User: The target here is a PIN domain-containing protein from Nitrospirota, and the binder is a nanobody.
Target sequence: MVIIDTGPIVAFFDESEPSHEICKSTLKKIKVPLLTSWPVLTESFYLLGDWRKGQSELWDFIIAGGLNVYDIPSSDFGRLRDLMEKYSDKPMDLADATLVLIAEIQKIKTVFTLDRDDFYLYRPKHFTHFNIIPG
Starting nanobody: QVQLAESGGGLVQPGGSLRLSCSASGGYSKIYTMGWYRQAPGKQRELVASIRLRIGPETNYADSVKGRFTISRDNVEKRVYLEMNNLKPEDTAVYYCNAEKQYRNYWGQGTQVTVSS

In silico complex, binder last:
């Protein structure tokens, strides 16, 4: 599985984004399910603003199984807090914390993000670093 | 948090030009709008120009700078620029970069622009 961040989600639908084409081509190369979180989706819908067609297309993509949303159990909320405290100088937002947590639980090394510099610094519990795409 | 760094300020003669640059780090892909505000001594901070970073570049300008200033973005280099032409003494101020991310505004430390003979 591949973990996907806000940047590529928005860039995939936003033709004006310089990264639009690289995100489209990267998505075509991914032959495994994409996994994300509700905080990432909340950010994604916010960045689409009042563009109703874009919002509808994102919903269609989710419903068709293009994005899978990981259900974080309440027993893992302590780890989310600890991650945000560990990276407070960055700082890590809740969306990034949920993606690092998912990587730890599901043992997924690969993250699809446009914020390479941020993810380059994160050290999930079981890995030395993420494998960051596109890249 | 988003960290902003301005550059390009300085001293220039009336009628001259300057180009301000603002680099952003820390979650650039999550920033909705960036822009420039300015504050002259004894005055309130005022919007100069803003540009949307997602879903095409929508721009806004203060009336006092329309036709003279141009805001632009480079989402690859994570920078926003303010091209200031036909500068006037009343443009003298500290210019601050701003980034709007959901419920938060982030600010740079400011760069001085002085328009004087």
């Amino acid at each position: 599985m591949v973990i996907i961040d806000t940047g590529p989600i928005v860039a995939f639908f936003d033709e004006s984004e310089p990264s639009h084409e690289i995100c489209k081509s990267t998505l075509k190369k991914i032959k495994v399910p994409l996994l994300t979180s509700w905080p990432v989706l909340t950010e994604s819908f916010y960045l689409l603003g009042d563009w109703r067609k874009g919002q509808s297309e994102l919903w269609d993509f989710i419903i068709a199984g293009g994005l899978n949303v990981y259900d974080i159990p309440s027993s893992d909320f302590g780890r989310l807090r600890d991650l945000m405290e560990k990276y407070s100088d960055k700082p890590m937002d809740l969306a990034d914390a949920t993606l690092v947590l998912i990587a730890e639980i599901q043992k997924i090394k690969t993250v699809f993000t446009l914020d390479r510099d941020d993810f380059y610094l994160y050290r999930p519990k079981h890995f030395t670093h993420f494998n960051i795409i596109p890249g | 948090q988003v960290q902003l760094a301005e550059s390009g300020g300085g001293l220039v003669q009336p009628g001259g030009s300057l180009r301000l640059s603002c680099s952003a780090s820390g979650g650039y892909s999550k920033i909705y709008t960036m822009g420039w505000y300015r504050q002259a001594p004894g005055k309130q901070r005022e919007l100069v120009a803003s540009i949307r970073l997602r879903i095409g570049p929508e721009t806004n300008y203060a009336d006092s700078v329309k036709g003279r200033f141009t805001i632009s973005r480079d989402n690859v280099e994570k920078r926003v620029y303010l091209e200031m032409n036909n500068l006037k003494p009343e443009d003298t101020a500290v210019y601050y970069c701003n980034a709007e991310k959901q419920y938060r505004n982030y600010w740079g430390q400011g760069t001085q622009v002085t328009v004087s003979s």
How does the starting design sit on the target?

Advisor: Residues are numbered sequentially along each chain, so these are not standard antibody numbers. Nothing discussed here was measured: the structures and the binding outcomes are all computed.

The target's surface is rich in Asp and Glu, and the binder meets it with positive charge. In CDR1, Lys30 forms salt bridges with the target's Glu43, Asp93 and Asp96, while Tyr32 lies against its Tyr46 and Leu47. In CDR2, Arg54 pairs with target Glu17, and Ile55 sits among Asp14, Leu48 and Trp51. In CDR3, Lys101 pairs with target Asp93, and Gln102 lies against Tyr46. This design is the first incumbent.

User: Take Lys30→His/Ile55→Arg/Gln102→Tyr as the first step. What happens?

Advisor: This version is predicted to bind more weakly, so the incumbent stays. Lys30 had three acidic partners on the target; His30 keeps only hydrogen bonds to Glu43 and Asp115, plus contact with Thr6. Arg55 loses touch with target Leu48, and Tyr102 gives up a backbone hydrogen bond to Tyr46 while gaining contact with Thr42. A likely reason is the lost charge pairing at 30, though the three replacements aren't separated.

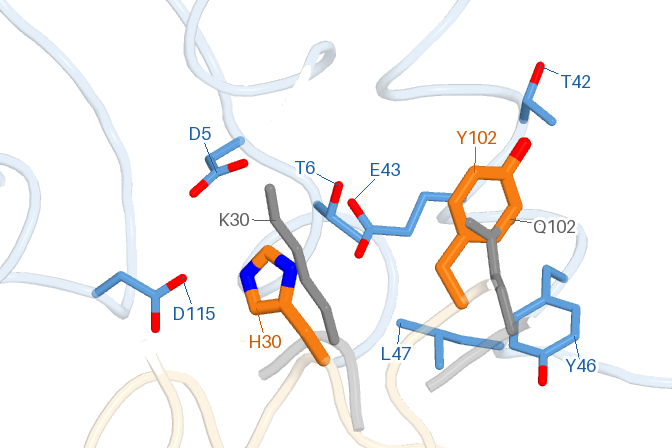
Lys30→His and Gln102→Tyr, old side chains gray and new ones orange, near target residues Glu43, Tyr46 and Asp115 in blue. The close-ups each come from a single predicted structure, whose polar contacts are dashed; the text follows the consensus of the predictions, so the two can differ.

User: Now the CDR3 pair, Lys101→Arg/Gln102→Arg, on the starting design?

Advisor: Predicted affinity rises, and both replacements carry forward in a new incumbent. Lys101 paired only with the target's Asp93; Arg101 reaches Glu43 as well. Arg102 still rests on target Tyr46 but loses the backbone hydrogen bond Gln102 made there. Extra positive charge facing an acidic surface probably helps, but the step doesn't show which Arg matters more.

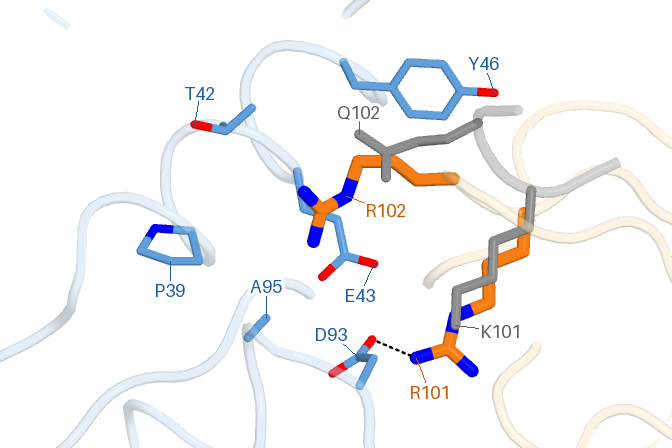
Lys101→Arg and Gln102→Arg beside target residues Glu43, Tyr46 and Asp93.

User: What does Tyr32→Ala/Ile55→Thr do to that incumbent?

Advisor: Predicted affinity is about unchanged, so neither replacement is kept. Ala32 still touches the target's Tyr46 but no longer Leu47. Thr55 holds the backbone hydrogen bond to Asp14 and the contacts with Leu48 and Trp51, while a backbone bond to Ser16 goes. The main CDR2 contacts survive, which may be why so little changes.

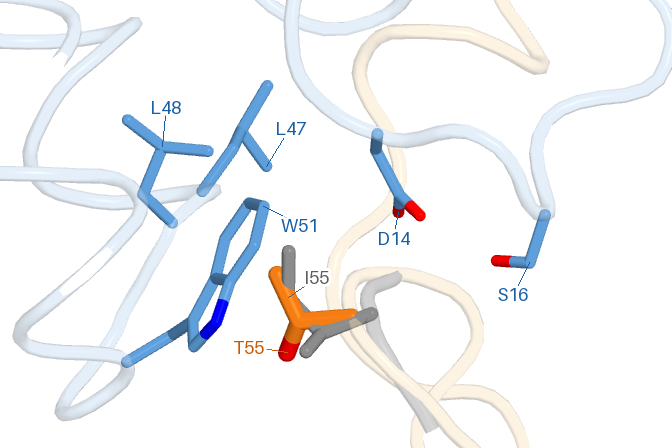
Ile55→Thr among target residues Asp14, Leu48 and Trp51.

User: And Tyr32→Phe/Arg52→Glu?

Advisor: The pair is expected to be a much weaker binder, and the incumbent stands. The model no longer places the binder with confidence, so there are no new contacts to compare. Before, Tyr32 lay against target Tyr46 and Leu47, and Arg52 came only lightly near Asp50. Glu52 would put a negative charge close to that Asp, so repulsion is a plausible cause; the share due to Phe32 is unknown.

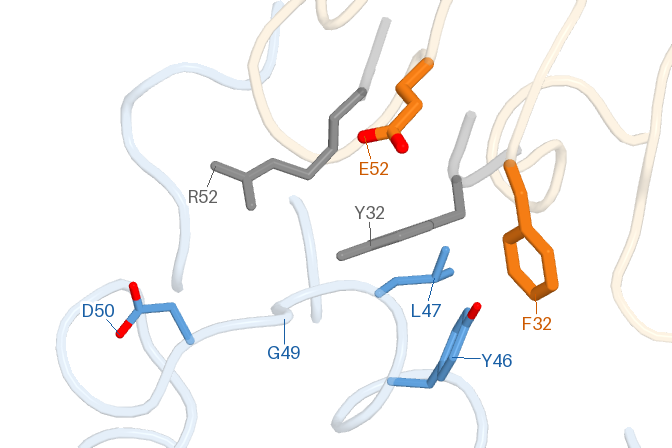
Tyr32→Phe and Arg52→Glu near target residues Tyr46, Leu47 and Asp50.

User: Next, a step across two loops: Ile31→Leu/Leu53→Phe/Arg54→Tyr.

Advisor: Predicted affinity falls sharply, and the incumbent is unchanged. Once more the binder has no reliable placement. Ile31 and Leu53 had only slight contact with the target, at Leu47 and Glu17 respectively. Arg54 did more, with a salt bridge to Glu17 and contact with Leu47. Tyr carries no positive charge to replace that bridge, which makes position 54 the likelier culprit, though not a proven one.

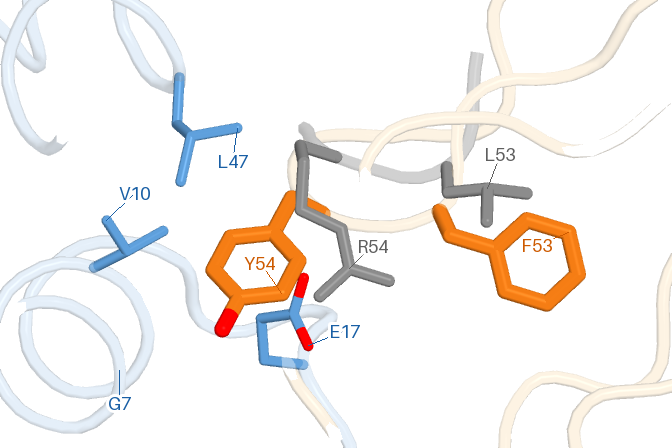
Leu53→Phe and Arg54→Tyr near target residues Glu17 and Leu47.

User: How about Lys30→Leu/Tyr32→Leu/Arg102→Lys?

Advisor: It is predicted to bind far more weakly, so nothing carries over. In the incumbent, Lys30 pairs with the target's Asp5, Asp96 and Asp115; Leu30 keeps only a contact with Thr6. Leu32 holds on to Tyr46 and Leu47, and Lys102 even gains salt bridges to Asp93 and Asp96. The clearest loss is therefore charge at 30, where a greasy side chain seems a poor match for so many acids.

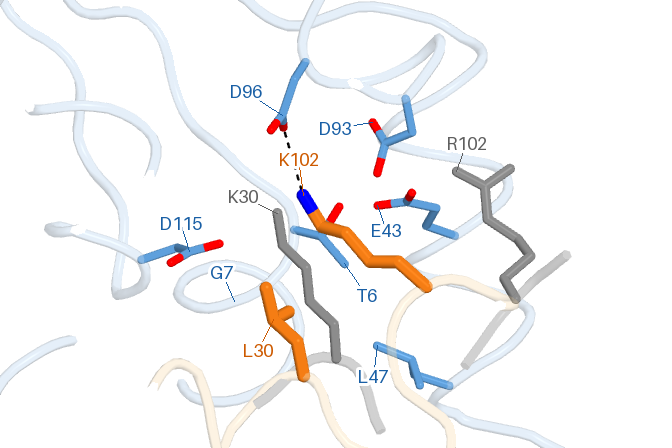
Lys30→Leu and Arg102→Lys near target residues Thr6, Glu43, Asp93 and Asp96.

User: Then Ser29→Glu/Ile55→Leu/Glu58→Lys?

Advisor: This one is expected to be a stronger binder and becomes the incumbent, with all three replacements kept. Glu58 had no steady partner, whereas Lys58 forms a salt bridge with target Asp50. Leu55 keeps its backbone bond to Asp14 and its contact with Trp51, but loses Leu48. Glu29 stays against Leu114, with its negative charge uncomfortably near Asp115. The new salt bridge is the likeliest benefit, but the step doesn't isolate it.

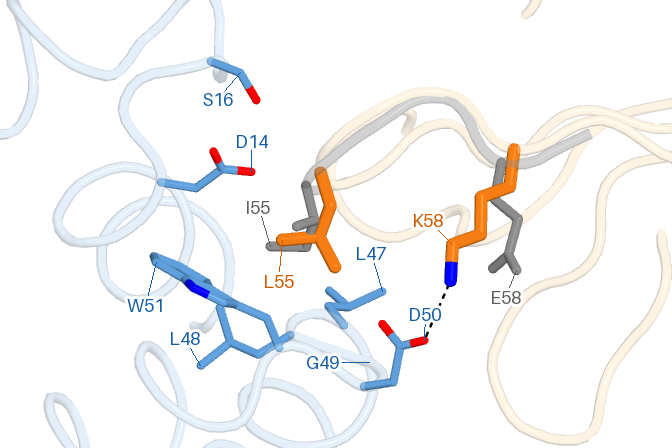
Ile55→Leu and Glu58→Lys near target residues Asp14, Leu48, Asp50 and Trp51.

User: With those in place, what about Ile31→Leu/Tyr32→Trp?

Advisor: Predicted affinity drops a long way, and the incumbent remains. The model finds no trustworthy arrangement for the pair. Tyr32 had been touching the target's Tyr46, Leu47 and Gly49, and Ile31 only grazed Leu47. Those contacts don't explain so large a loss from two fairly similar side chains.

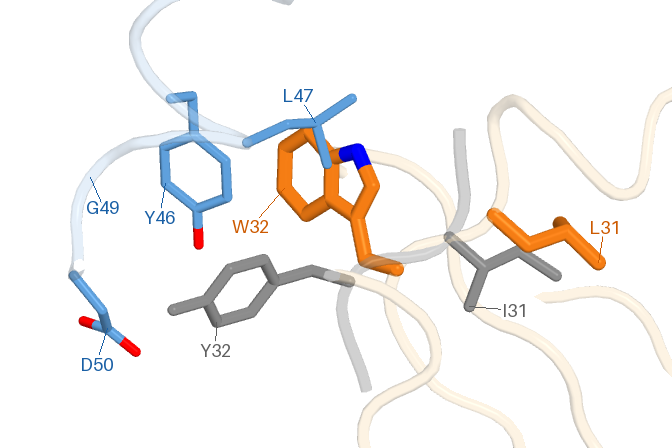
Ile31→Leu and Tyr32→Trp near target residues Tyr46, Leu47 and Gly49.

User: And Lys30→Gln/Tyr32→Gln/Arg54→Pro?

Advisor: The triple is predicted to be a much weaker binder; the incumbent holds. Its position on the target can't be modelled with confidence. Lys30 was pairing with target Asp5 and Asp96, and Arg54 with Glu17. Gln and Pro are both uncharged, so those salt bridges cannot form, a probable reason for the fall.

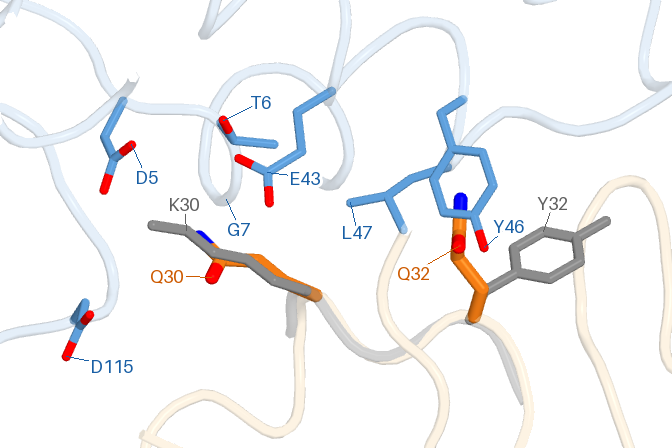
Lys30→Gln and Tyr32→Gln, with the variant laid onto the earlier design's pose, near target residues Asp5, Glu43, Tyr46 and Leu47.

User: What if CDR2 takes Arg52→Thr/Arg54→Lys?

Advisor: Much weaker binding is predicted, and neither replacement is adopted. Lys54 reproduces what Arg54 did, pairing with the target's Glu17 and touching Leu47. Arg52 had come to form a salt bridge with Asp50, and Thr52 has no steady contact at all. That points to the lost charge at 52, although the two changes were made together.

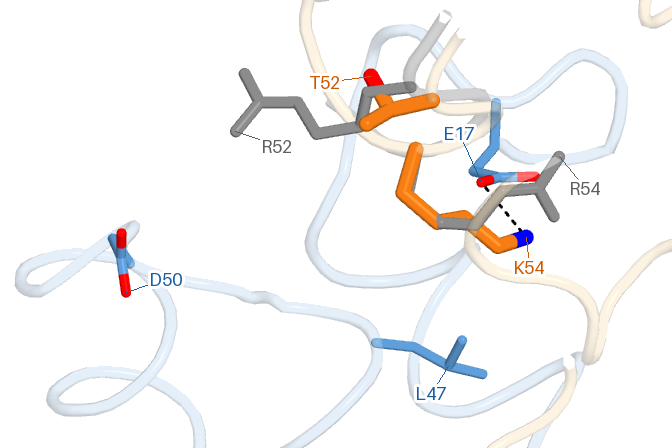
Arg52→Thr and Arg54→Lys near target residues Glu17, Leu47 and Asp50.

User: Next step: Tyr32→Arg/Arg54→Asn/Leu55→Ala?

Advisor: A large fall in predicted affinity leaves the incumbent in place. No dependable pose emerges. Arg54 supplied the salt bridge to target Glu17, and Leu55 covered Trp51; Asn is neutral and Ala is small, so both contributions probably shrink. How Arg32 figures in this is unclear.

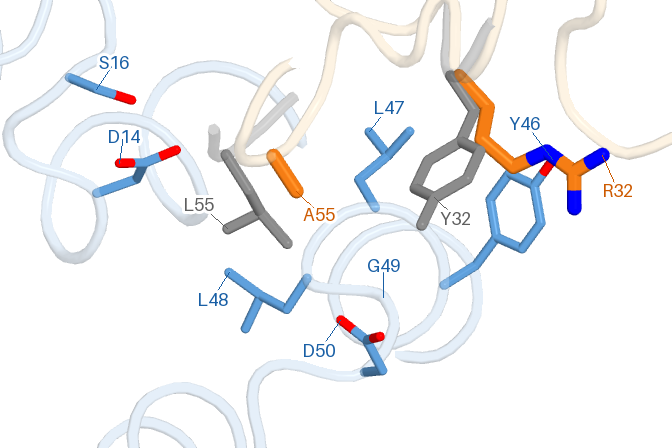
Tyr32→Arg and Leu55→Ala, with the variant laid onto the earlier design's pose, near target residues Asp14, Tyr46, Leu47 and Leu48.

User: How does Glu29→Val/Arg52→His fare?

Advisor: It too is expected to bind much more weakly, so the incumbent stays. The binder's placement becomes uncertain. Val29 would remove a negative charge from beside the target's Asp115, which ought not to hurt by itself. Arg52 held a salt bridge to Asp50, and His is a weaker, often neutral base, so position 52 is the likelier source of the loss.

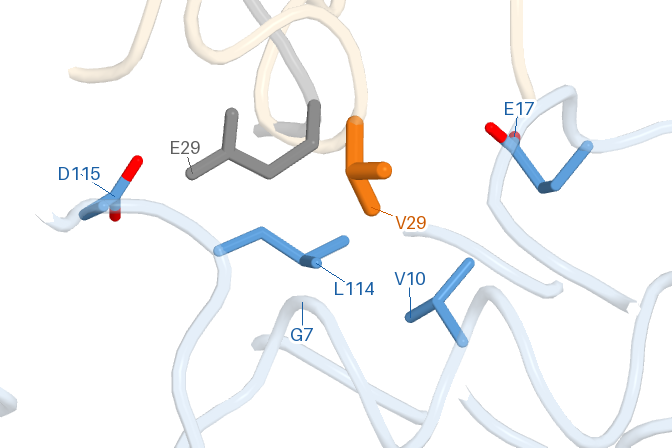
Glu29→Val near target residues Leu114 and Asp115.

User: And Tyr32→Ala/Thr33→Ala?

Advisor: There is essentially no predicted change, and the incumbent is retained. Ala32 keeps contact with the target's Tyr46 but not with Leu47 or Gly49. Thr33 had no steady contact with the target, and neither does Ala33. The large ring at 32 appears to contribute little here.

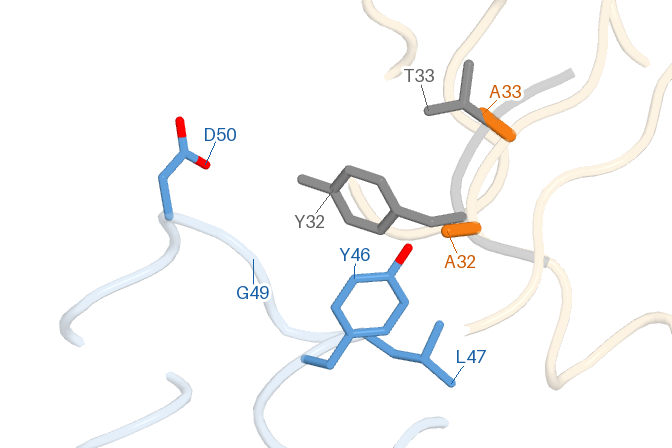
Tyr32→Ala and Thr33→Ala near target residues Tyr46, Leu47 and Gly49.

User: Now Lys30→Tyr/Tyr32→Ala/Tyr103→Met?

Advisor: Predicted affinity rises, and all three replacements enter the new incumbent. Lys30's salt bridges to target Asp5 and Asp96 go, but Tyr30's side chain hydrogen-bonds Asp5, Thr113 and the backbone of Gly7 and Leu114, and also touches Thr6 and Asp115. Ala32 keeps Tyr46, while position 103 has no steady contact before or after. Tyr's mix of ring and hydroxyl probably suits this pocket, though credit can't be assigned firmly.

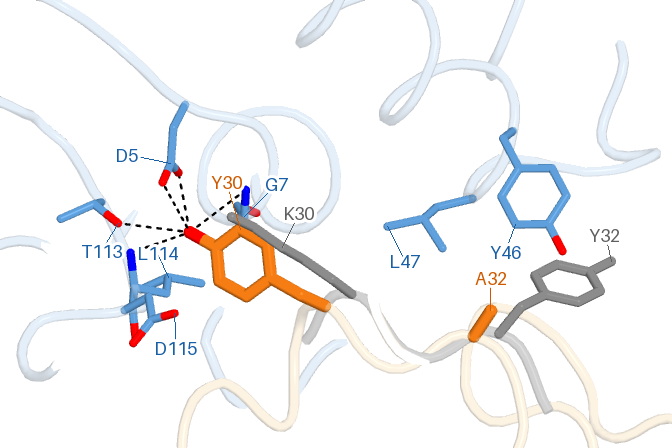
Lys30→Tyr and Tyr32→Ala near target residues Asp5, Gly7, Tyr46, Thr113 and Leu114.

User: From there, Tyr30→Met/Arg101→Asn?

Advisor: The pair is predicted to bind far more weakly, and the incumbent survives. The model loses a confident placement. Tyr30 had its whole set of hydrogen bonds and contacts, and Arg101 had salt bridges to the target's Asp115 and Asp118. Met cannot hydrogen-bond as Tyr does, and Asn has no charge, so both changes may contribute.

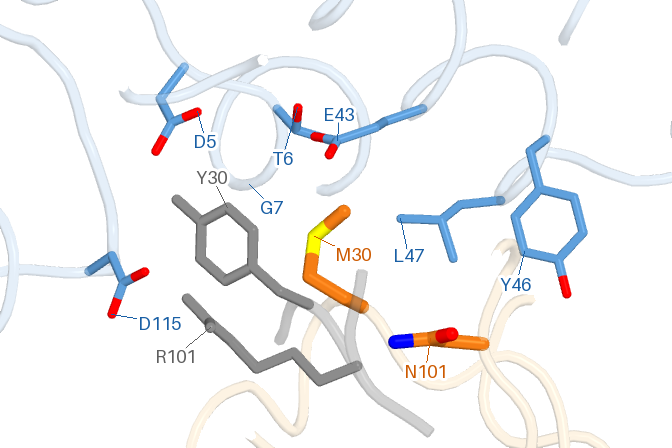
Tyr30→Met and Arg101→Asn near target residues Asp5, Gly7, Glu43 and Asp115.

User: And Leu55→Thr/Arg101→Tyr?

Advisor: This version is expected to be a stronger binder, so both replacements are kept. Thr55 still touches the target's Leu48 and Trp51, and its backbone now hydrogen-bonds Asp14. Tyr101 exchanges two salt bridges for one hydrogen bond to Asp115, while Arg102 gains a salt bridge to Asp5. Arg102 may compensate for the charge lost at 101, but the contacts don't settle which replacement helps.

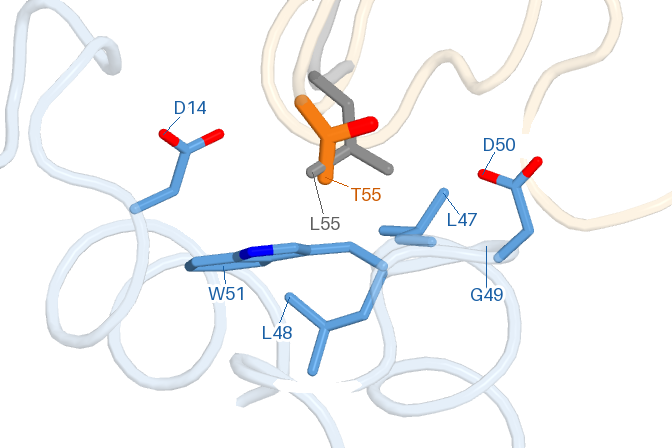
Leu55→Thr near target residues Asp14, Leu48 and Trp51.

User: Which design is best overall, and what does this target want from a binder?

Advisor: The best is the design from that step, predicted to bind far more tightly than the starting one.
Final nanobody: QVQLAESGGGLVQPGGSLRLSCSASGGYEYIATMGWYRQAPGKQRELVASIRLRTGPKTNYADSVKGRFTISRDNVEKRVYLEMNNLKPEDTAVYYCNAEYRMRNYWGQGTQVTVSS

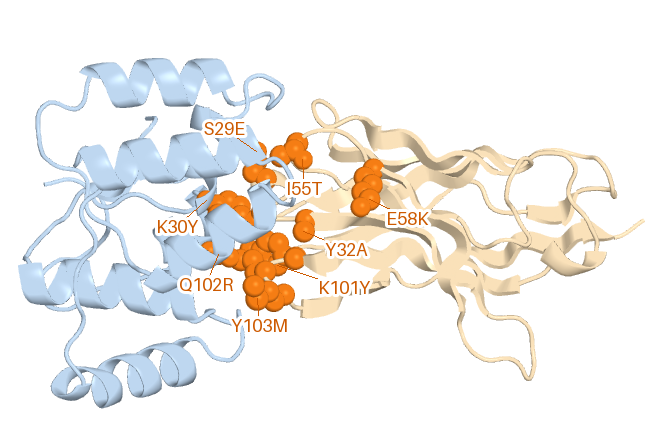
The whole final complex, target pale blue and binder pale orange, with side chains that differ from the start as orange spheres.

The predictions favor positive charge where the target is acidic. Arg52 pairs with target Asp50 and Arg54 with Glu17; every step that removed either Arg came out much weaker, always in company with other changes. Lys54 kept Arg54's contacts, so it may not be at fault. Arg102 reaches Asp5, Glu43, Asp93 and Asp96, and the steps with Tyr or Lys there did worse.

Position 30 favors Tyr, a ring that can also hydrogen-bond. His, Leu, Gln and Met all appeared in weaker combinations. At 55, Thr suits the spot beside Asp14, Leu48 and Trp51; Leu also appeared in a stronger design, Arg and Ala in weaker ones. Position 101 accepts Arg or Tyr, both able to engage Asp115, while Asn came with a large loss.

Ala is enough at 32, and larger replacements for Tyr there brought no predicted gain. Lys58 arrived with an improvement, but its salt bridge to Asp50 is not among the final contacts, so its value is less certain. What the predictions advise against is a negative charge at 52, or an uncharged side chain at 52 or 54.